Redesigning a minibinder against a Poribacteria DUF5615 protein

The starting design is a 73-residue minibinder, modelled with its second helix and the following loop lying along a helix of its target, a DUF5615 domain-containing protein from Poribacteria bacterium.

Target sequence: MNKYQIRFLLDENTSHVIRDGLKRRQPEVEVRVIGSEGVPPISTKDEEILKFLEREGYILVSSNRSTMPIHLQAHLKKGRHIPGILLLRPRVSYQQIIDTLELICLASVPEDFRDQITYIPY

Starting binder: QRFRRRAEERFEEFEEFEDFLRMFRLRRRFRVRFRFFEDLVELLGFKTVEELERVSPEELERRFRRAKRRLRQ

The binder's F14, M23, L26, F30, V32, F34 and F36 cover a largely nonpolar target patch that includes L103, L106, A107 and Y122. Around it, the binder's R6, R22 and R29 form salt bridges with the target's E111, E102 and D99, respectively.

All structures and outcomes here are computed, not measured, so binding changes reflect how each variant's predicted interface is rated. Every change is made to the binder, and each variant is compared with the current lead, initially the starting design.

1. What happens with M to L at position 23 and R to Y at position 35? Result: the variant is predicted to bind far worse, and no reliable pose emerges. In helix 2, M23 rests on the target's L106 and A107, while R35 in helix 3 only grazes target D112. Branched leucine may fit less well than flexible methionine, but either change could be responsible.

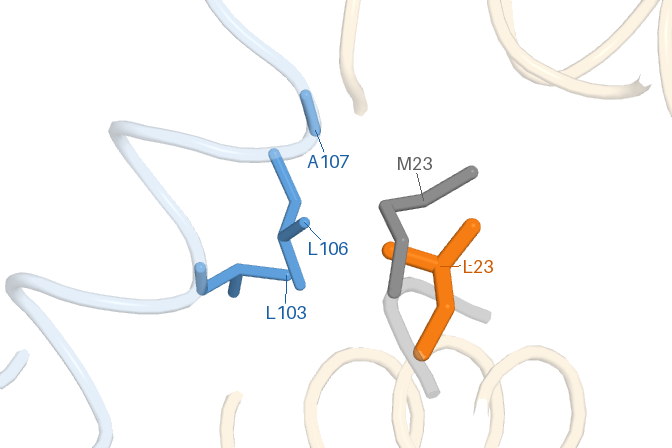
M to L at position 23 near target L103, L106 and A107, with the old side chain gray, the new one orange and target residues blue. Throughout, dashed lines are the polar contacts of just the one model drawn; a bond that most other predictions lack is treated as absent in the text.

2. How about E to N at position 13 with F to Y at position 34? Result: the pair scores far below the current lead, with no dependable placement. E13 in helix 1 hardly reaches the target, but the loop residue F34 nestles among target L103, I104, A107, S108 and Y122. Tyrosine's hydroxyl may be hard to accommodate there, though it is not tested alone.

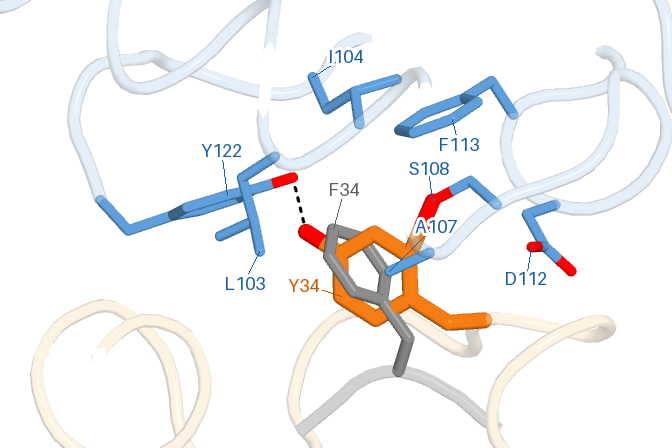
F to Y at position 34, with target L103, I104, A107, S108 and Y122.

3. What if helix 2 takes L to A at position 26, R to A at position 29 and F to N at position 30? Result: this is predicted to impair binding, and the pose becomes uncertain. L26 and F30 both cover target L103, and R29 pairs with target D99. The smaller replacements give up nonpolar bulk and a charge together, so their effects cannot be separated.

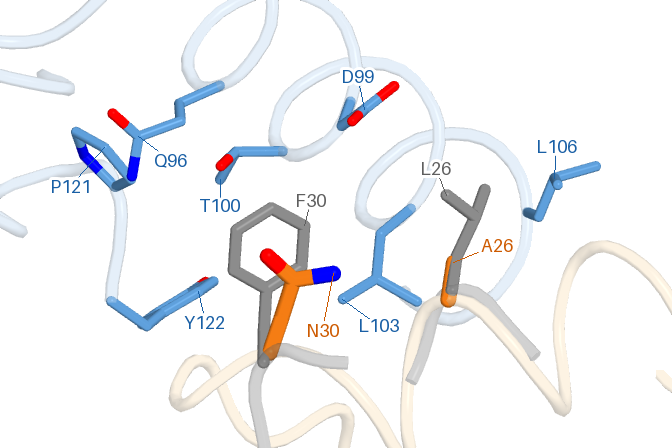
L to A at position 26 and F to N at position 30, overlaid on the earlier pose near target D99, L103 and Y122.

4. What does E to D at position 13 do? Result: it is predicted to be neutral, and the lead stays. Both acids just brush target Y4, so shortening this peripheral side chain seems to matter little, although binder F34 loses its contact with target I104.

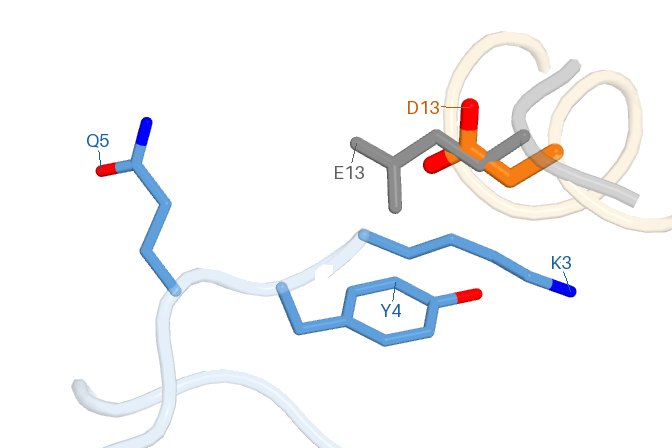
E to D at position 13, beside target K3, Y4 and Q5.

5. And R to D at position 10 together with E to D at position 13? Result: predicted binding is far worse, with no trustworthy pose. Since D13 alone is neutral, suspicion falls on position 10 in helix 1. Its arginine skims target Y4 and C105 through S108, where a short acid may be a poor match for backbone carbonyls.

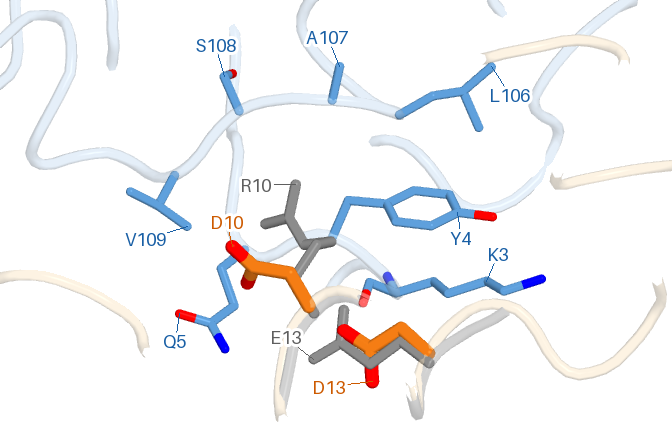
R to D at position 10 and E to D at position 13, overlaid on the earlier pose near target Y4, L106 and S108.

6. How do R to M at position 10 and L to N at position 26 fare? Result: they are predicted to be strongly deleterious, leaving the binder without a settled position. Methionine lacks arginine's charge and hydrogen-bond donors, while asparagine puts a polar group where leucine lay against target D99, E102 and L103. Either could account for the drop.

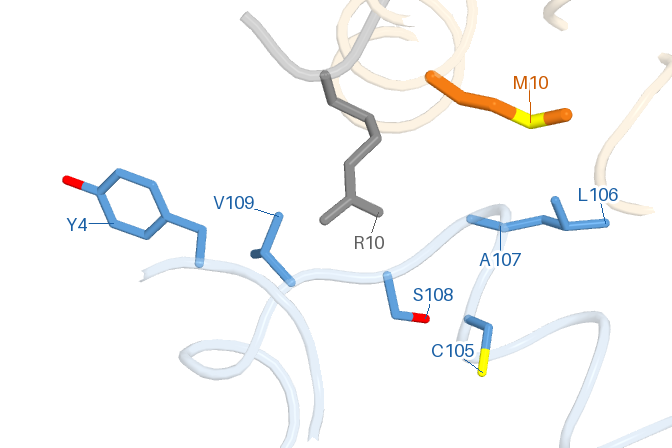
R to M at position 10, near target Y4, C105, L106 and S108.

7. What about V to P at position 32? Result: it is predicted to improve binding and becomes the current lead. Valine touches target Y122, whereas proline reaches L103 as well. Binder R35 gains a backbone hydrogen bond to target D112, and binder R6 meets target V109. Binder F30 trades target T100 for P121. Proline's ring may hold this loop in a shape that suits the surface.

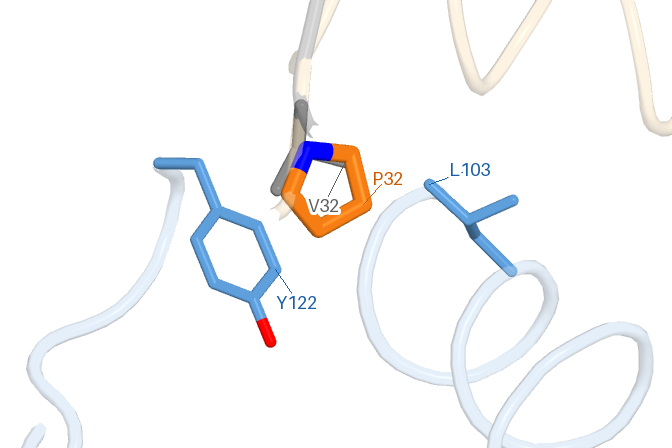
V to P at position 32, with target L103 and Y122.

8. What follows from E to L at position 8, E to G at position 13 and P to I at position 32? Result: the variant scores far below the lead. Positions 8 and 13 make little or no target contact, and isoleucine still touches target L103 and Y122. Binder F30 regains target T100, but R35 loses its backbone hydrogen bond. A looser loop could be the cause, as could glycine weakening helix 1.

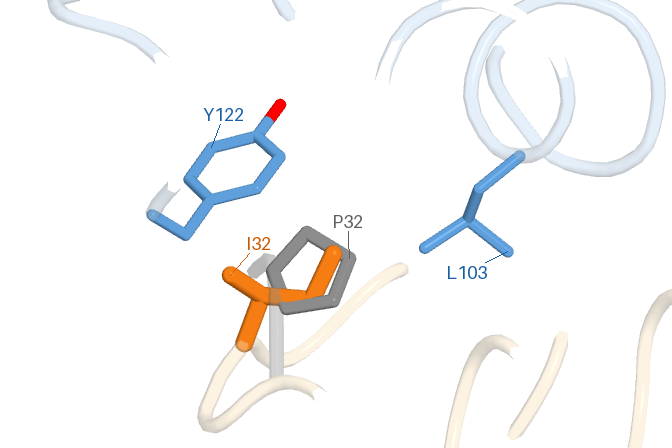
P to I at position 32, with target L103 and Y122.

9. What comes of L to A at position 26 with F to S at position 36? Result: binding is predicted to be much worse, and no clear pose is found. Both changes shrink nonpolar side chains, L26 over target L103 and F36, in helix 3, over target A107. The patch probably ends up poorly covered.

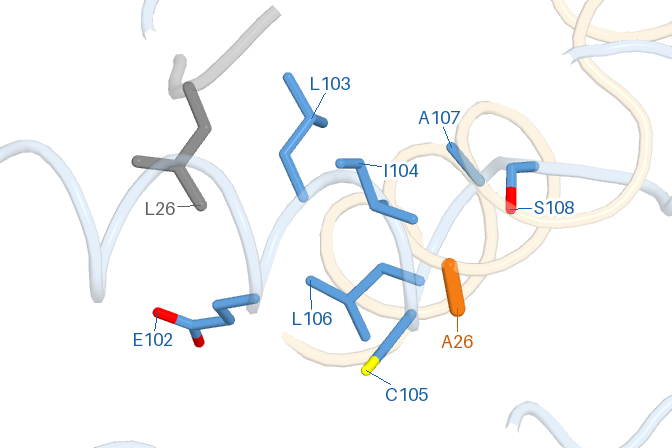
L to A at position 26, overlaid on the earlier pose near target E102, L103 and L106.

10. How do E to F at position 13 and F to P at position 34 compare? Result: they score far below the lead, without a credible pose. E13 only grazes target K3, while F34 now also reaches target D112 and F113. Proline cannot fill the same space and restricts the backbone, making it the likelier culprit.

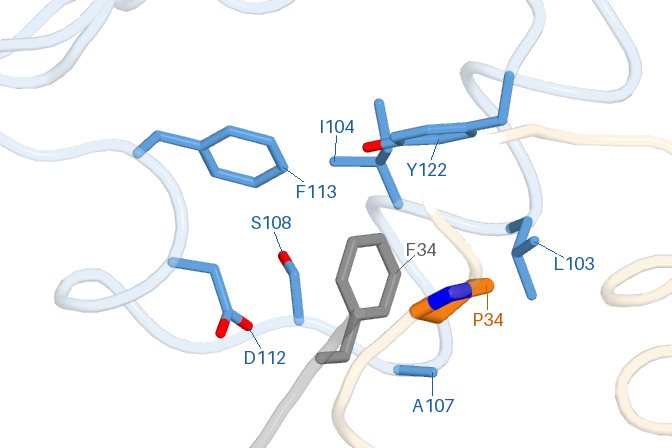
F to P at position 34, overlaid on the earlier pose near target L103, I104, F113 and Y122.

11. What about E to Q at position 13, E to R at position 16 and G to R at position 45? Result: the trio is predicted to be deleterious. Q13 only skims target N2 and Y4, and loop positions 16 and 45 make no lasting target contact before or after. The contacts do not explain this drop.

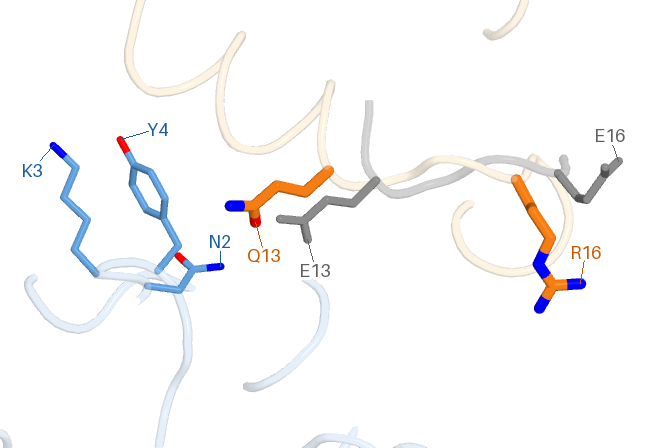
E to Q at position 13 and E to R at position 16, with target N2, K3 and Y4.

12. What does R to F at position 6 do? Result: the variant is predicted to bind worse. Phenylalanine keeps this helix 1 position against target V109 and adds Y4, but cannot form the salt bridge to target E111. In this design, the extra packing apparently fails to repay that loss.

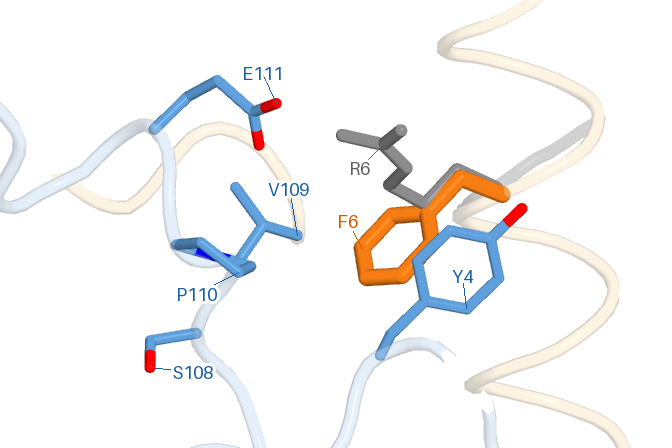
R to F at position 6, with target Y4, V109 and E111.

13. What if helix 2 takes R to H at position 22 and R to K at position 27? Result: the pair scores above the current lead and replaces it. R22 bridges to target E102 but also sits near the target's positive R25. Histidine hydrogen-bonds to E102 and lies against it, plausibly keeping the partner while easing repulsion. Position 27 just brushes target L103 either way, though its contribution cannot be excluded.

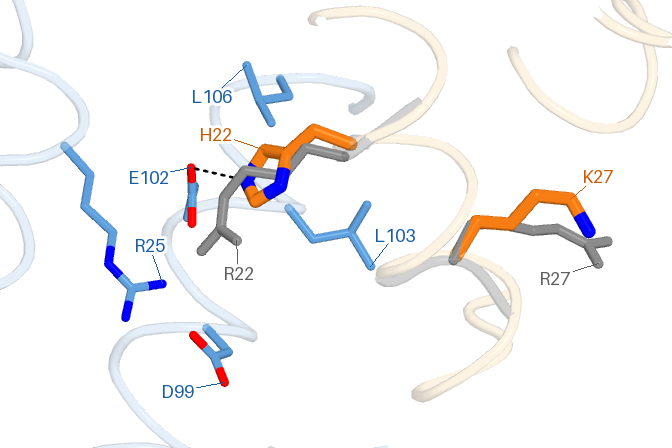
R to H at position 22 and R to K at position 27, with target R25, E102 and L103.

14. How about F to L at position 14 with F to D at position 30? Result: this is predicted to impair binding severely, and no firm pose remains. The loop residue F14 rests on target L106, and F30 spans target D99, L103, P121 and Y122. Aspartate removes that ring and brings a negative charge toward D99, a likely penalty, though L14 may contribute.

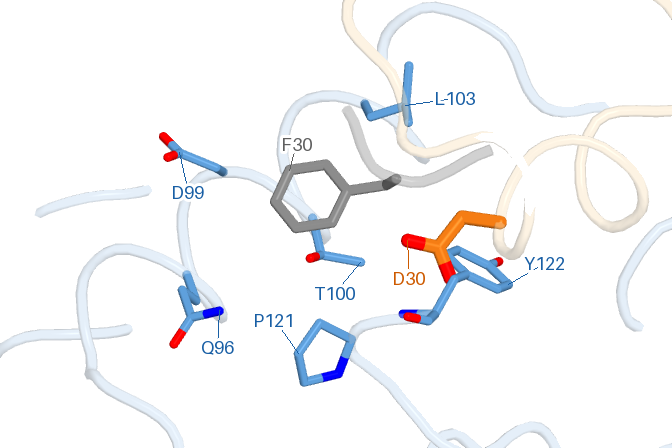
F to D at position 30, overlaid on the earlier pose near target D99, L103, P121 and Y122.

15. What happens with F to R at position 3, R to F at position 6 and R to P at position 33? Result: the variant is predicted to bind better, and all three changes carry forward. Position 3 has no persistent target contact, and position 6 loses its contacts with target V109 and E111. R33 only grazed target D112, whereas P33 settles against target Y122 and may stiffen the loop. Since F6 alone scored below an earlier lead, P33 is a plausible source of the gain, but it is not isolated.

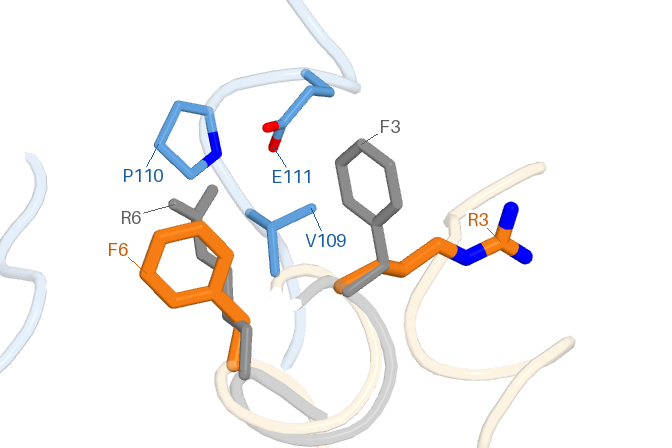
F to R at position 3 and R to F at position 6, with target V109, P110 and E111.

16. And F to L at position 14 with F to Y at position 30? Result: the combination scores below the lead. Leucine scarcely reaches target L106. Tyrosine hydrogen-bonds to target D99 and meets Q96, but leaves L103 and Y122. Binder F6 and F37 gain contacts, while M23 and F34 lose some and R10 drops a hydrogen bond to the backbone of target S108. The new polar bond seems not to offset these losses.

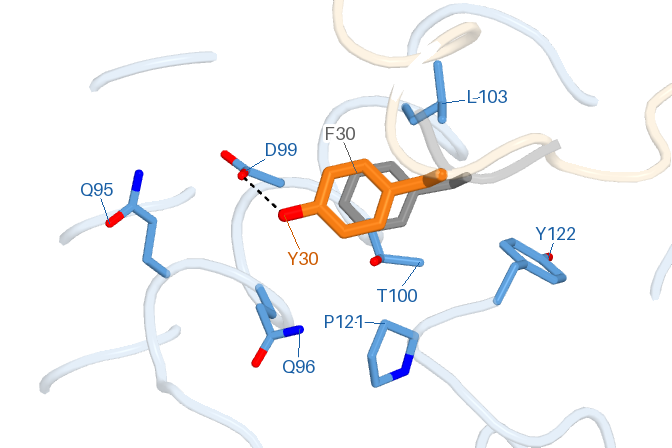
F to Y at position 30, with target Q96, D99, L103, P121 and Y122.

17. What does F to H at position 30 do? Result: it is predicted to be strongly deleterious. Histidine hydrogen-bonds to target D99 and stays against it, but gives up L103, P121 and Y122. This single change suggests that nonpolar coverage matters more here than a hydrogen bond.

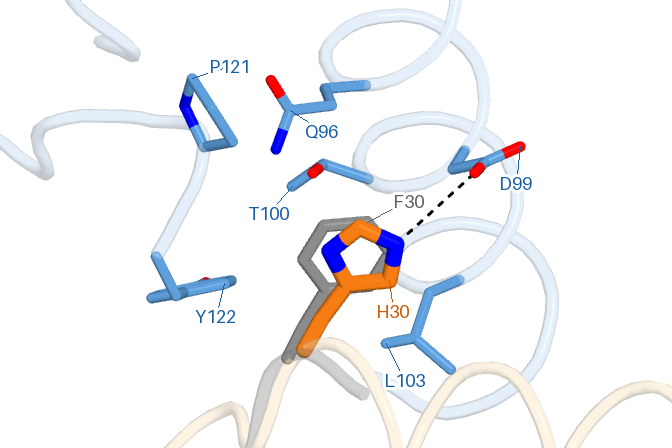
F to H at position 30, with target D99, L103, P121 and Y122.

The best design is variant 15, which scores far above the start and has a confidently predicted interface. It carries R3, F6, H22, K27, P32 and P33.

Final binder: QRRRRFAEERFEEFEEFEDFLHMFRLKRRFRPPFRFFEDLVELLGFKTVEELERVSPEELERRFRRAKRRLRQ

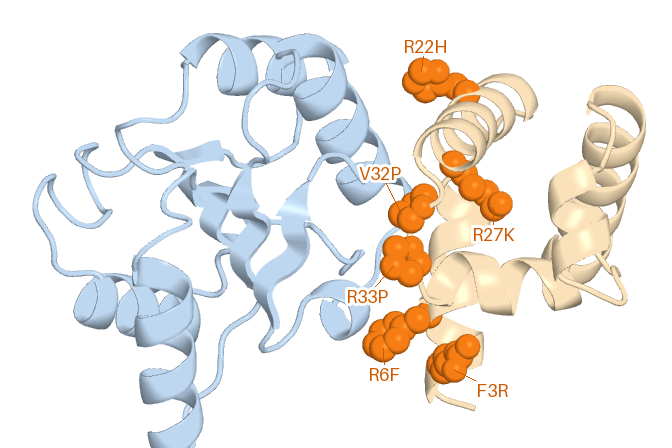
The final complex, with the target pale blue, the binder pale orange and side chains that differ from the start shown as orange spheres.

For this target, the predictions favor broad nonpolar coverage of L103, L106, A107 and Y122. On the binder, that means phenylalanine at position 30, supported by F34, L26, M23, F14 and F36, although these five were only changed in combinations. Proline is favored at loop position 32, and possibly at 33, both against target Y122.

Polar groups suit the rim. Binder H22 hydrogen-bonds to target E102, R29 pairs with target D99, and R10 and R35 make backbone hydrogen bonds with the target's C105 and S108, and D112, respectively. The predictions argue against shrinking the central side chains or making them polar, placing an acid at position 10, and trading the packing of F30 for a hydrogen bond to target D99.